Antibody mutations at the strands of an Agenet domain

The surface covered by this antibody Fv was mostly β-strand, on an Agenet domain-containing protein from Actinomycetes. Valines, threonines and tryptophans lay along the strands, with glutamates and arginines among them and in the adjoining loops.

Target sequence: MGNVVWLRPPEEEGPAPGRACLVHSEDEWWEGTVVWEEARRADGLWWGTVTYRKGGWVLTEVHSQHDLRAR

Starting Fv: VH: QVQLVQSGAEVKKPGASVKVSCKASGYTFTDYLINWVRQATGQGLEWMGWMQIKYSAKGYAQKFQGRVTMTRNTSISTAYMELSSLRSEDTAVYYCARNGQDSKRRIRPDMDVWGQGTTVTVSS VL: QSVLTQPPSVSAAPGQKVTISCSGSSSNIGNSNVYWYQQLPGTAPKLLIYSNNKRASGIPDRFSGSKSGTSATLGITGLQTGDEADYYCGTVEIGTILYWVFGGGTKLTVL

Computed backbone of the complex, before any changes:
């Protein structure tokens, strides 16, 4: 899988309904939607709130950009 | 007791803004999302968006992009929703609601605890 | 864009059974779990059913939920006058992004 440094908020993204992504959770990649935090955290990374589908289940988790890829 | 208590009724003129507060108690405020939902008189429920409280990530419904702002103050366990450029169509009861969690403490999309509602009336 | 369709109203006598339907599509109910809310007159909504068929805390077992294909059903048995309320289904819409949607609501009258 690619480096999550490549998935980060675009310069022109405002507070939007979210952006399509793949999220790594429970050793799998899932289709989801990320809403980015407004600034990088102290660790220098972008973090986002990610809603994703696992079958019929929809779950929301917080992940860094390292767990996130474009789709 | 898990509880969300909202601020009191507001009367506003067209073009003004309103800011509704939602104070949480009885749970760890920062571990959950807060949704905002509105309901005009005699109408159904309309989802406005949600906010991840701990780190301030926000997802607004498309209809409200550009007019809604969601914020919070974690030191007083309070979420806020501000709606600007008010119109008569914005007359409604506004609710805050937190999401449920599953057995692994992951956040579900449903709203398991609701505030009592805040009536906002927009009239000339 | 998809809309969750509920009958505008249903009615039944005390002690009877009623079902309330919620009709959607593969972009929502067909592939996302369904949730049900009760709104008693003059009050905030309350979660009844989560994840298709699981009762929320404190909800009696005469309330039930099910899902088949692109439709969901709320069942209420042993109707009481206190069940007179508006009922909403809700789920996640699966578009380019995921977002919440409510059905239009169903008014239950207990006659």
């Amino acid at each position: 899988m690619g480096n999550v440094v490549w998935l980060r908020p675009p310069e022109e993204e405002g507070p939007a309904p979210g952006r399509a992504c793949l999220v790594h959770s429970e050793d799998e990649w899932w289709e989801g939607t990320v809403v980015w935090e407004e600034a990088r955290r102290a660790d220098g990374l972008w973090w986002g709130t990610v809603t994703y589908r696992k079958g019929g289940w929809v779950l929301t988790e917080v992940h860094s950009q390292h767990d996130l890829r474009a789709r | 007791q898990v509880q969300l208590v909202q601020s009191g009724a507001e009367v506003k003129k067209p073009g003004a803004s309103v800011k509704v507060s939602c104070k949480a108690s009885g749970y760890t405020f920062t571990d959950y999302l807060i949704n905002w939902v509105r309901q005009a008189t005699g109408q159904g429920l309309e989802w406005m968006g949600w906010m991840q409280i701990k780190y301030s990530a926000k997802g607004y419904a498309q209809k409200f992009q550009g007019r809604v702002t969601m914020t919070r103050n974690t030191s007083i366990s309070t979420a806020y929703m501000e709606l600007s450029s008010l119109r008569s169509e914005d007359t409604a009861v506004y609710y805050c609601a937190r999401n449920g969690q599953d057995s692994k403490r992951r956040i579900r999309p449903d709203m398991d605890v609701w505030g009592q509602g805040t009536t906002v009336t927009v009239s000339s | 864009q998809s809309v969750l369709t509920q009958p505008p109203s249903v009615s039944a006598a005390p002690g009877q059974k009623v079902t309330i339907s919620c009709s959607g599509s593969s972009s929502n109910i067909g592939n996302s779990n369904v949730y049900w809310y009760q709104q008693l007159p003059g009050t905030a909504p309350k979660l009844l059913i989560y994840s298709n068929n699981k009762r929320a805390s404190g909800i009696p077992d005469r309330f039930s939920g099910s899902k088949s294909g692109t439709s969901a059903t709320l069942g209420i048995t042993g109707l009481q006058t206190g069940d007179e309320a508006d009922y909403y289904c809700g789920t996640v819409e699966i578009g380019t992004i995921l977002y919440w949607v409510f059905g239009g609501g169903t008014k239950l009258t207990v006659l």

All structures and binding outcomes here were computed, and none was measured. Antibody residues carry H: for the heavy chain or L: for the light chain, numbered sequentially along each; unprefixed residues belong to the target. Each trial mutated the best design so far, called the template.

1. Together, H:Y55→H, H:R106→A, H:I107→T and L:K54→L greatly weakened predicted binding. In the template, H:Y55 in CDR-H2 rested against E37 and R41, while in CDR-H3, H:R106 formed a salt bridge with E26 and H:I107 lay against T60. The variant could not be placed reliably, and no single mutation could be blamed.

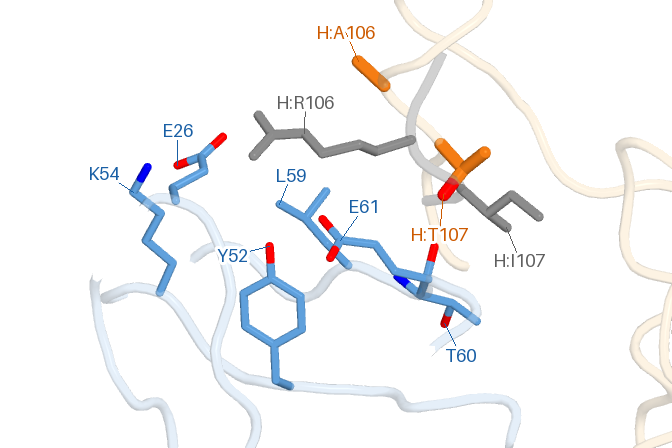
H:R106→A and H:I107→T overlaid on the template's pose near E26, T60 and E61, with old side chains gray, new ones orange and target residues blue. Throughout, dashed lines are the polar contacts of just the one model drawn; a bond that most other predictions lack is treated as absent in the text.

2. CDR-L3 received the mutation L:I97→S, and the predicted outcome was a steep decline. The isoleucine had nestled against P17, R19 and T33. Serine is short and polar and probably could not cover that patch, though its model was too uncertain to tell.

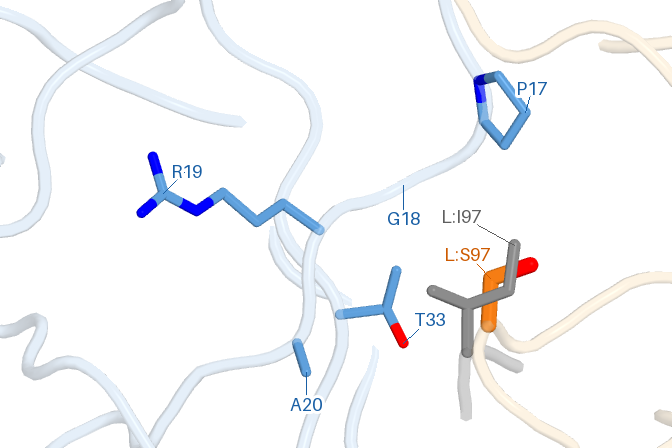
L:I97→S beside target residues P17, R19 and T33.

3. A variant with H:L33→Y, H:Q52→N, H:Y55→K and H:P109→W was compared with the template, and its modelled binding was far worse. H:L33 had only grazed T60, but H:Q52 had touched T49, H:Y55 had met E37 and R41, and H:P109 had sat on V58. No dependable complex emerged; lysine near the positive R41 and a bulky tryptophan at V58 were both plausible problems.

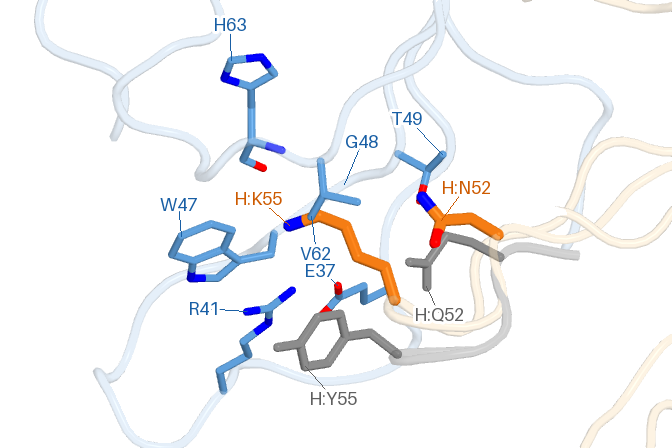
H:Y55→K and H:Q52→N overlaid on the template's pose near E37, R41 and T49.

4. H:R106→M weakened predicted binding. The arginine had lain along L59 and E61 and paired with E26, despite the like charge of nearby K54. Methionine keeps a long side chain but cannot form a salt bridge, which suggested that the charged tip mattered. Its own placement was uncertain.

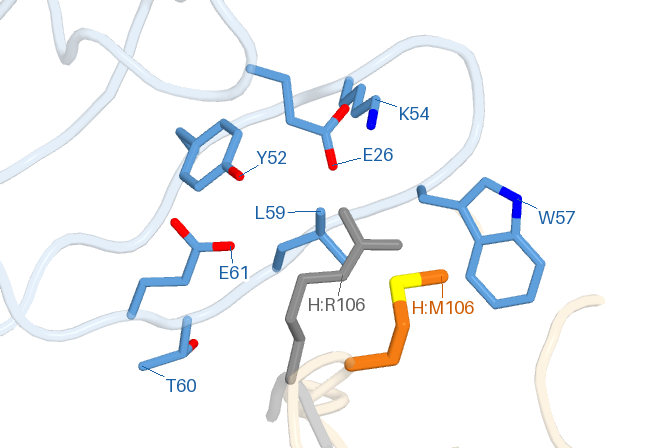
H:R106→M with E26, K54, L59 and E61.

5. In CDR-H2, the mutation was H:A57→S. Predicted binding fell sharply. The alanine's methyl group had pressed against E37, and the variant gave no trustworthy arrangement. An added hydroxyl can be costly to bury, but the contacts did not explain so large a loss.

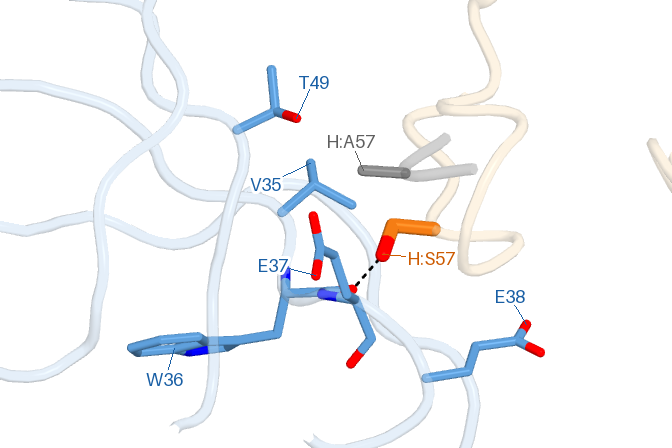
H:A57→S near V35, E37 and E38.

6. The combination of H:I107→L, L:T96→F, L:I97→L and L:L98→F was judged about equal to the template in computed binding. Backbone hydrogen bonds from H:107 to T60, L:96 to R71 and L:98 to T33 survived, as main-chain bonds can when side chains change. CDR-L3 reached A20 and E31, while H:Y60 and H:Q65 let go of P15. Gains and losses may have cancelled, and the template stayed.

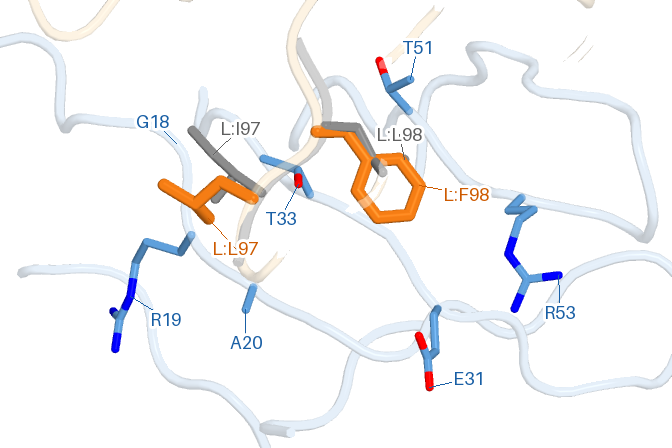
L:L98→F and L:I97→L among R19, A20, E31, T33 and R53.

7. L:I97→A was predicted to weaken binding severely. No reliable model showed what became of the contacts with P17, R19 and T33. Since nonpolar alanine fared as serine had, lost bulk seemed a likelier cause than added polarity.

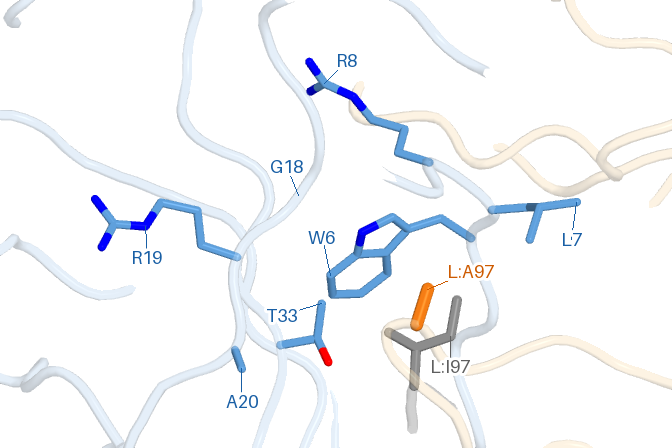
L:I97→A near G18, R19 and T33.

8. CDR-L1 took the mutation L:N33→Q, and the result was a large predicted improvement. Asparagine had met G56 in a loop, backbone to backbone. Glutamine, one carbon longer, lay against W57 and hydrogen-bonded to the backbone of V58, so extra reach probably helped. The antibody also shifted: H:Q52 left T49 to hydrogen-bond with E37, H:S56 met E38, and H:P109 came off V58. This variant became the template.

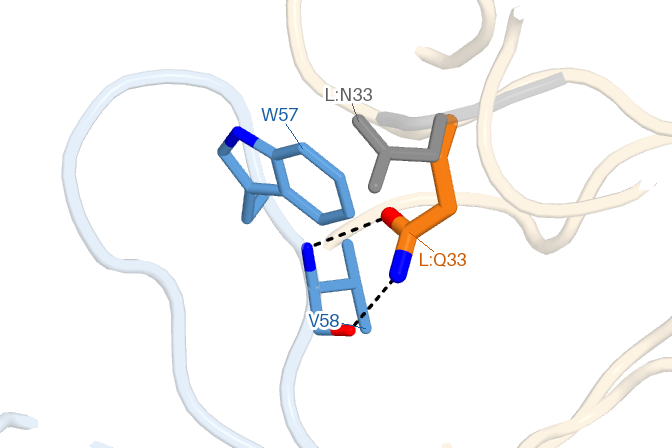
L:N33→Q beside W57 and V58, with the earlier antibody overlaid on the new pose.

9. Set against the new template, a variant carrying H:Y55→L, H:R106→K, L:I97→L and L:Y99→V had far worse predicted binding. By now H:R106 bridged E26 and E61 and hydrogen-bonded to Y52, a network that lysine's single amino group might struggle to maintain. However, H:Y55 on E37 and R41 and L:I97 on T33, V34 and V35 changed too, as did L:Y99, which had no consistent partner. The variant's contacts were unresolved.

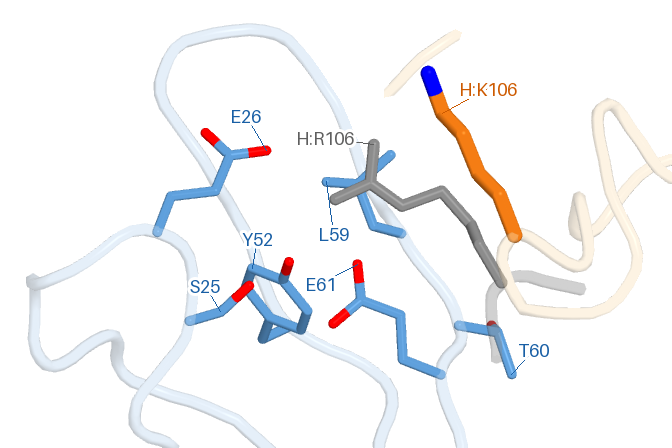
H:R106→K with E26, Y52 and E61.

10. H:Y55→D, L:N31→L, L:N52→M and L:I97→H jointly made expected binding much weaker. Aspartate would bring negative charge toward E37, leucine could not repeat the side-chain hydrogen bond from L:N31 to R53, and histidine would put a polar ring by V34 and V35. L:N52 had merely brushed W57. Without a credible bound model, these remained possibilities.

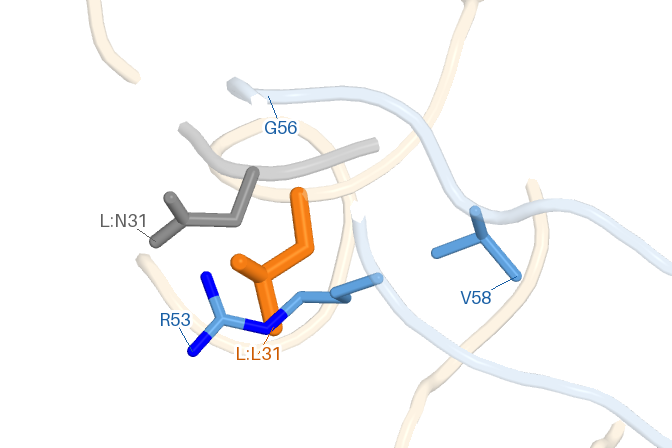
L:N31→L overlaid on the template's pose near R53, G56 and V58.

11. The mutation H:S56→G was made in CDR-H2, and predicted binding improved. Serine had hydrogen-bonded to E38, which glycine hardly touched, but the framework residue H:R72 now formed a salt bridge with that glutamate. Removing the side chain may have made room for a charged partner. The glycine was carried forward.

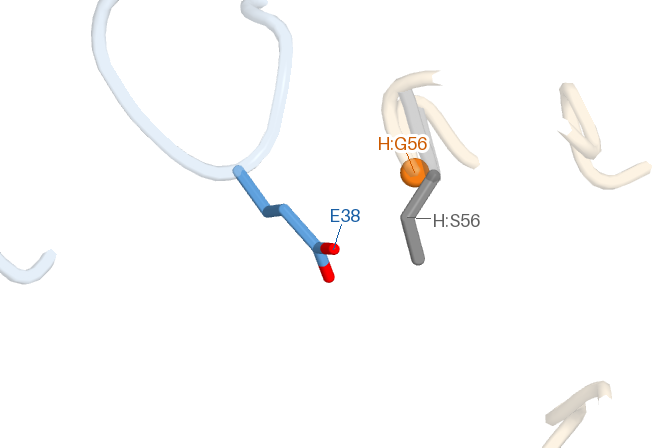
H:S56→G next to E38.

12. The variant with H:R106→T, L:N31→G, L:S32→T and L:Q33→N came out far below the template in modelled binding. H:106 lost its salt bridges to E26 and E61, L:31 its hydrogen bond to R53, and L:33 its bond to the V58 backbone. L:T32 gained contact with V58, but L:S51, L:V92 and L:I94 slipped from W57, V58 and R53, respectively. The shortened side chains apparently loosened both chains' hold.

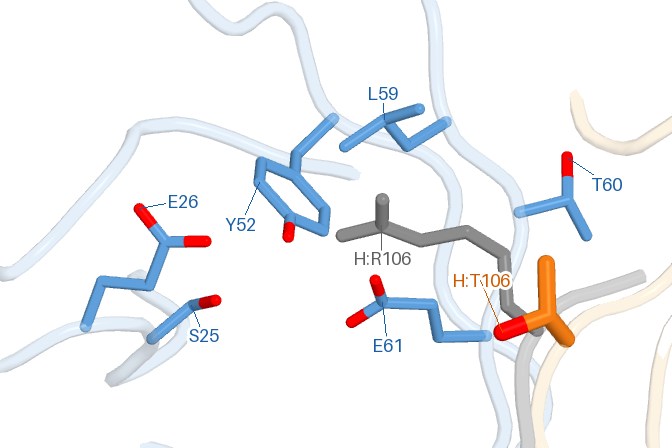
H:R106→T near E26, T60 and E61.

13. H:K104→P left predicted binding essentially unchanged. This CDR-H3 lysine had paired with E26 in the starting design, but in the current template it only skimmed V62, as did the proline. There seemed to be little to lose or gain, and the template was retained.

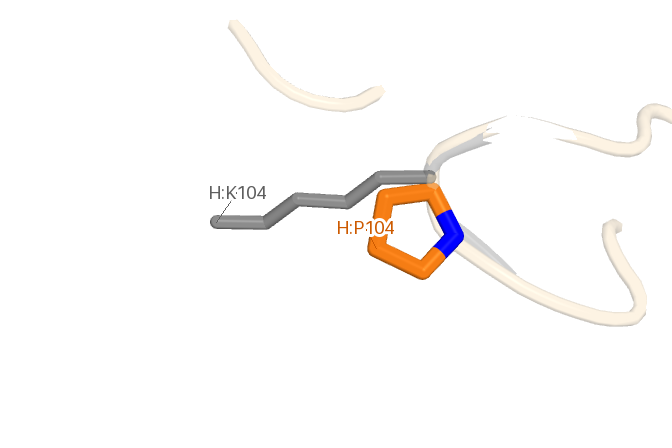
H:K104→P, with no target residue near enough to draw.

14. In CDR-L1, the mutation was L:N31→D. The outcome was a large drop in predicted binding. Aspartate turned the hydrogen bond with R53 into a salt bridge, but the antibody moved, separating H:Q52 from E37 and breaking the backbone bond between H:Y55 and E38. An attractive local charge pair appeared to come at the expense of CDR-H2.

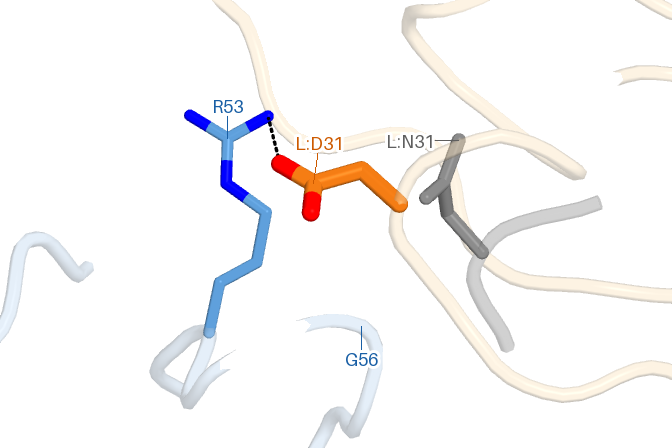
L:N31→D with R53 and G56.

15. The H:Q52→K variant was weighed against the template, and its computed binding was much worse. Glutamine had leaned on E37 and hydrogen-bonded to it. Lysine offered a complementary charge, yet no convincing complex resulted, suggesting that the amide's shape and bonding geometry mattered more.

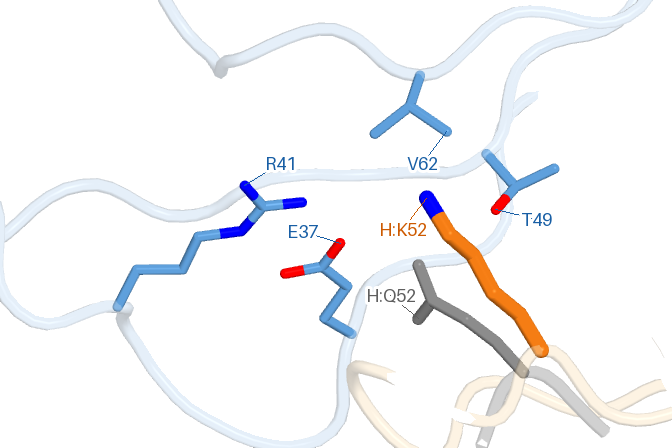
H:Q52→K overlaid on the template's pose near E37, R41 and T49.

16. Together, H:K58→R, H:K104→P, H:P109→L and L:L98→A strengthened predicted binding. H:R58 stayed against P15 and added a salt bridge to E38, H:L109 made nonpolar contact with V58, and L:A98 touched T51 where leucine had touched T60. H:P104 remained at the fringe. Elsewhere, H:A57 met V35 and H:R105 met W47, while the L:N31 side chain lost its bond to R53. The credit could not be divided, and all four mutations entered the template.

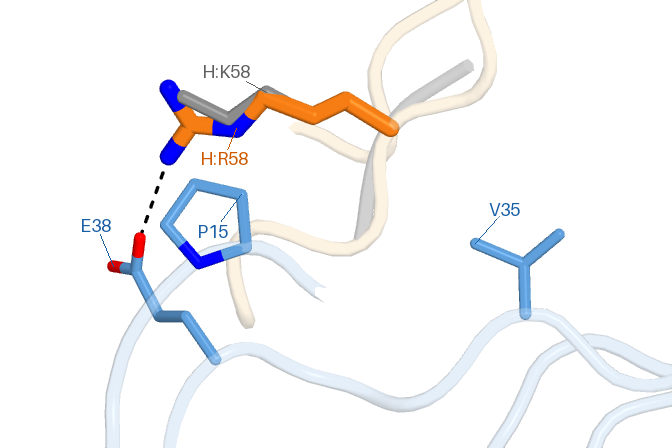
H:K58→R beside P15, V35 and E38.

17. The antibody received H:R58→L, H:R106→E, L:N31→M and L:T96→P. Expected binding declined steeply. The mutations removed the arginine paired with E38 and put an acid where E26 and E61 would probably repel it. They also altered residues whose backbones had bonded to R53 and T33. The model was too uncertain to separate these effects.

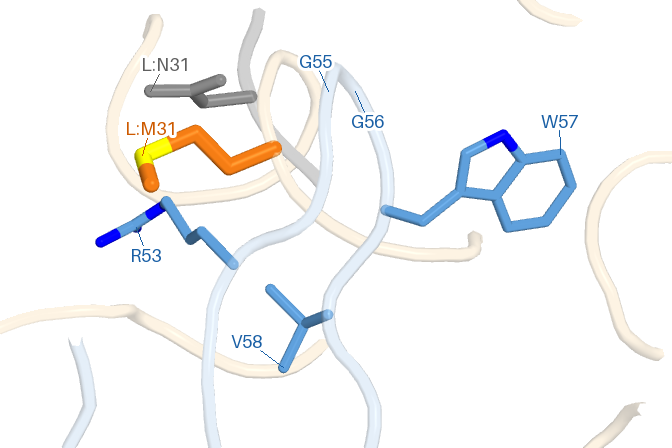
L:N31→M overlaid on the template's pose near R53, G56 and V58.

18. The H:L109→Q variant was judged roughly equivalent to the template in predicted binding. Leucine's contact with V58 gave way to a hydrogen bond with T60, and H:R106 no longer lay snugly against E61. This position seemed able to use either a nonpolar or a polar neighbour. The template kept leucine.

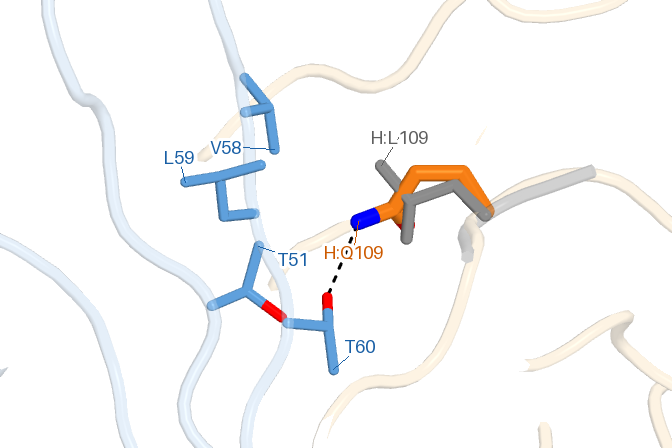
H:L109→Q near T51, V58 and T60.

The best design overall came from trial 16 and was predicted to bind far better than the start, with a confidently modelled interface. It carried H:S56→G, H:K58→R, H:K104→P, H:P109→L, L:N33→Q and L:L98→A.

Final Fv: VH: QVQLVQSGAEVKKPGASVKVSCKASGYTFTDYLINWVRQATGQGLEWMGWMQIKYGARGYAQKFQGRVTMTRNTSISTAYMELSSLRSEDTAVYYCARNGQDSPRRIRLDMDVWGQGTTVTVSS VL: QSVLTQPPSVSAAPGQKVTISCSGSSSNIGNSQVYWYQQLPGTAPKLLIYSNNKRASGIPDRFSGSKSGTSATLGITGLQTGDEADYYCGTVEIGTIAYWVFGGGTKLTVL

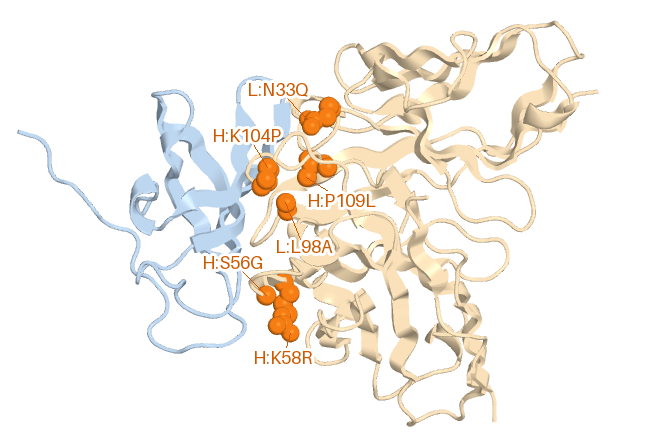
The final complex, with the target pale blue, the antibody pale orange and side chains that differ from the start as orange spheres.

Against this target, the predictions favored arginines facing the glutamates: H:R106 at E26 and E61, and H:R58 and H:R72 at E38, with glycine at H:56. Around E37 they preferred glutamine at H:52 and alanine at H:57, accompanied by the aromatic H:Y55 against R41 and H:W50 over V35 and T49. Along the strand from W57 to V62, they favored glutamine at L:33, the clearest single gain, alongside backbone bonds from H:I107 and H:R105. CDR-L3 covered T33, V35 and T51, and the results pointed to a bulky aliphatic residue at L:97. H:104 accepted lysine or proline, and H:109 leucine or glutamine.

The predictions argued against replacing H:R106, shrinking L:I97 or putting serine at H:57. They also discouraged matching charges by proximity alone: lysine at H:52 and aspartate at L:31 each replaced a neutral amide beside an opposite charge, and each was predicted to bind far worse.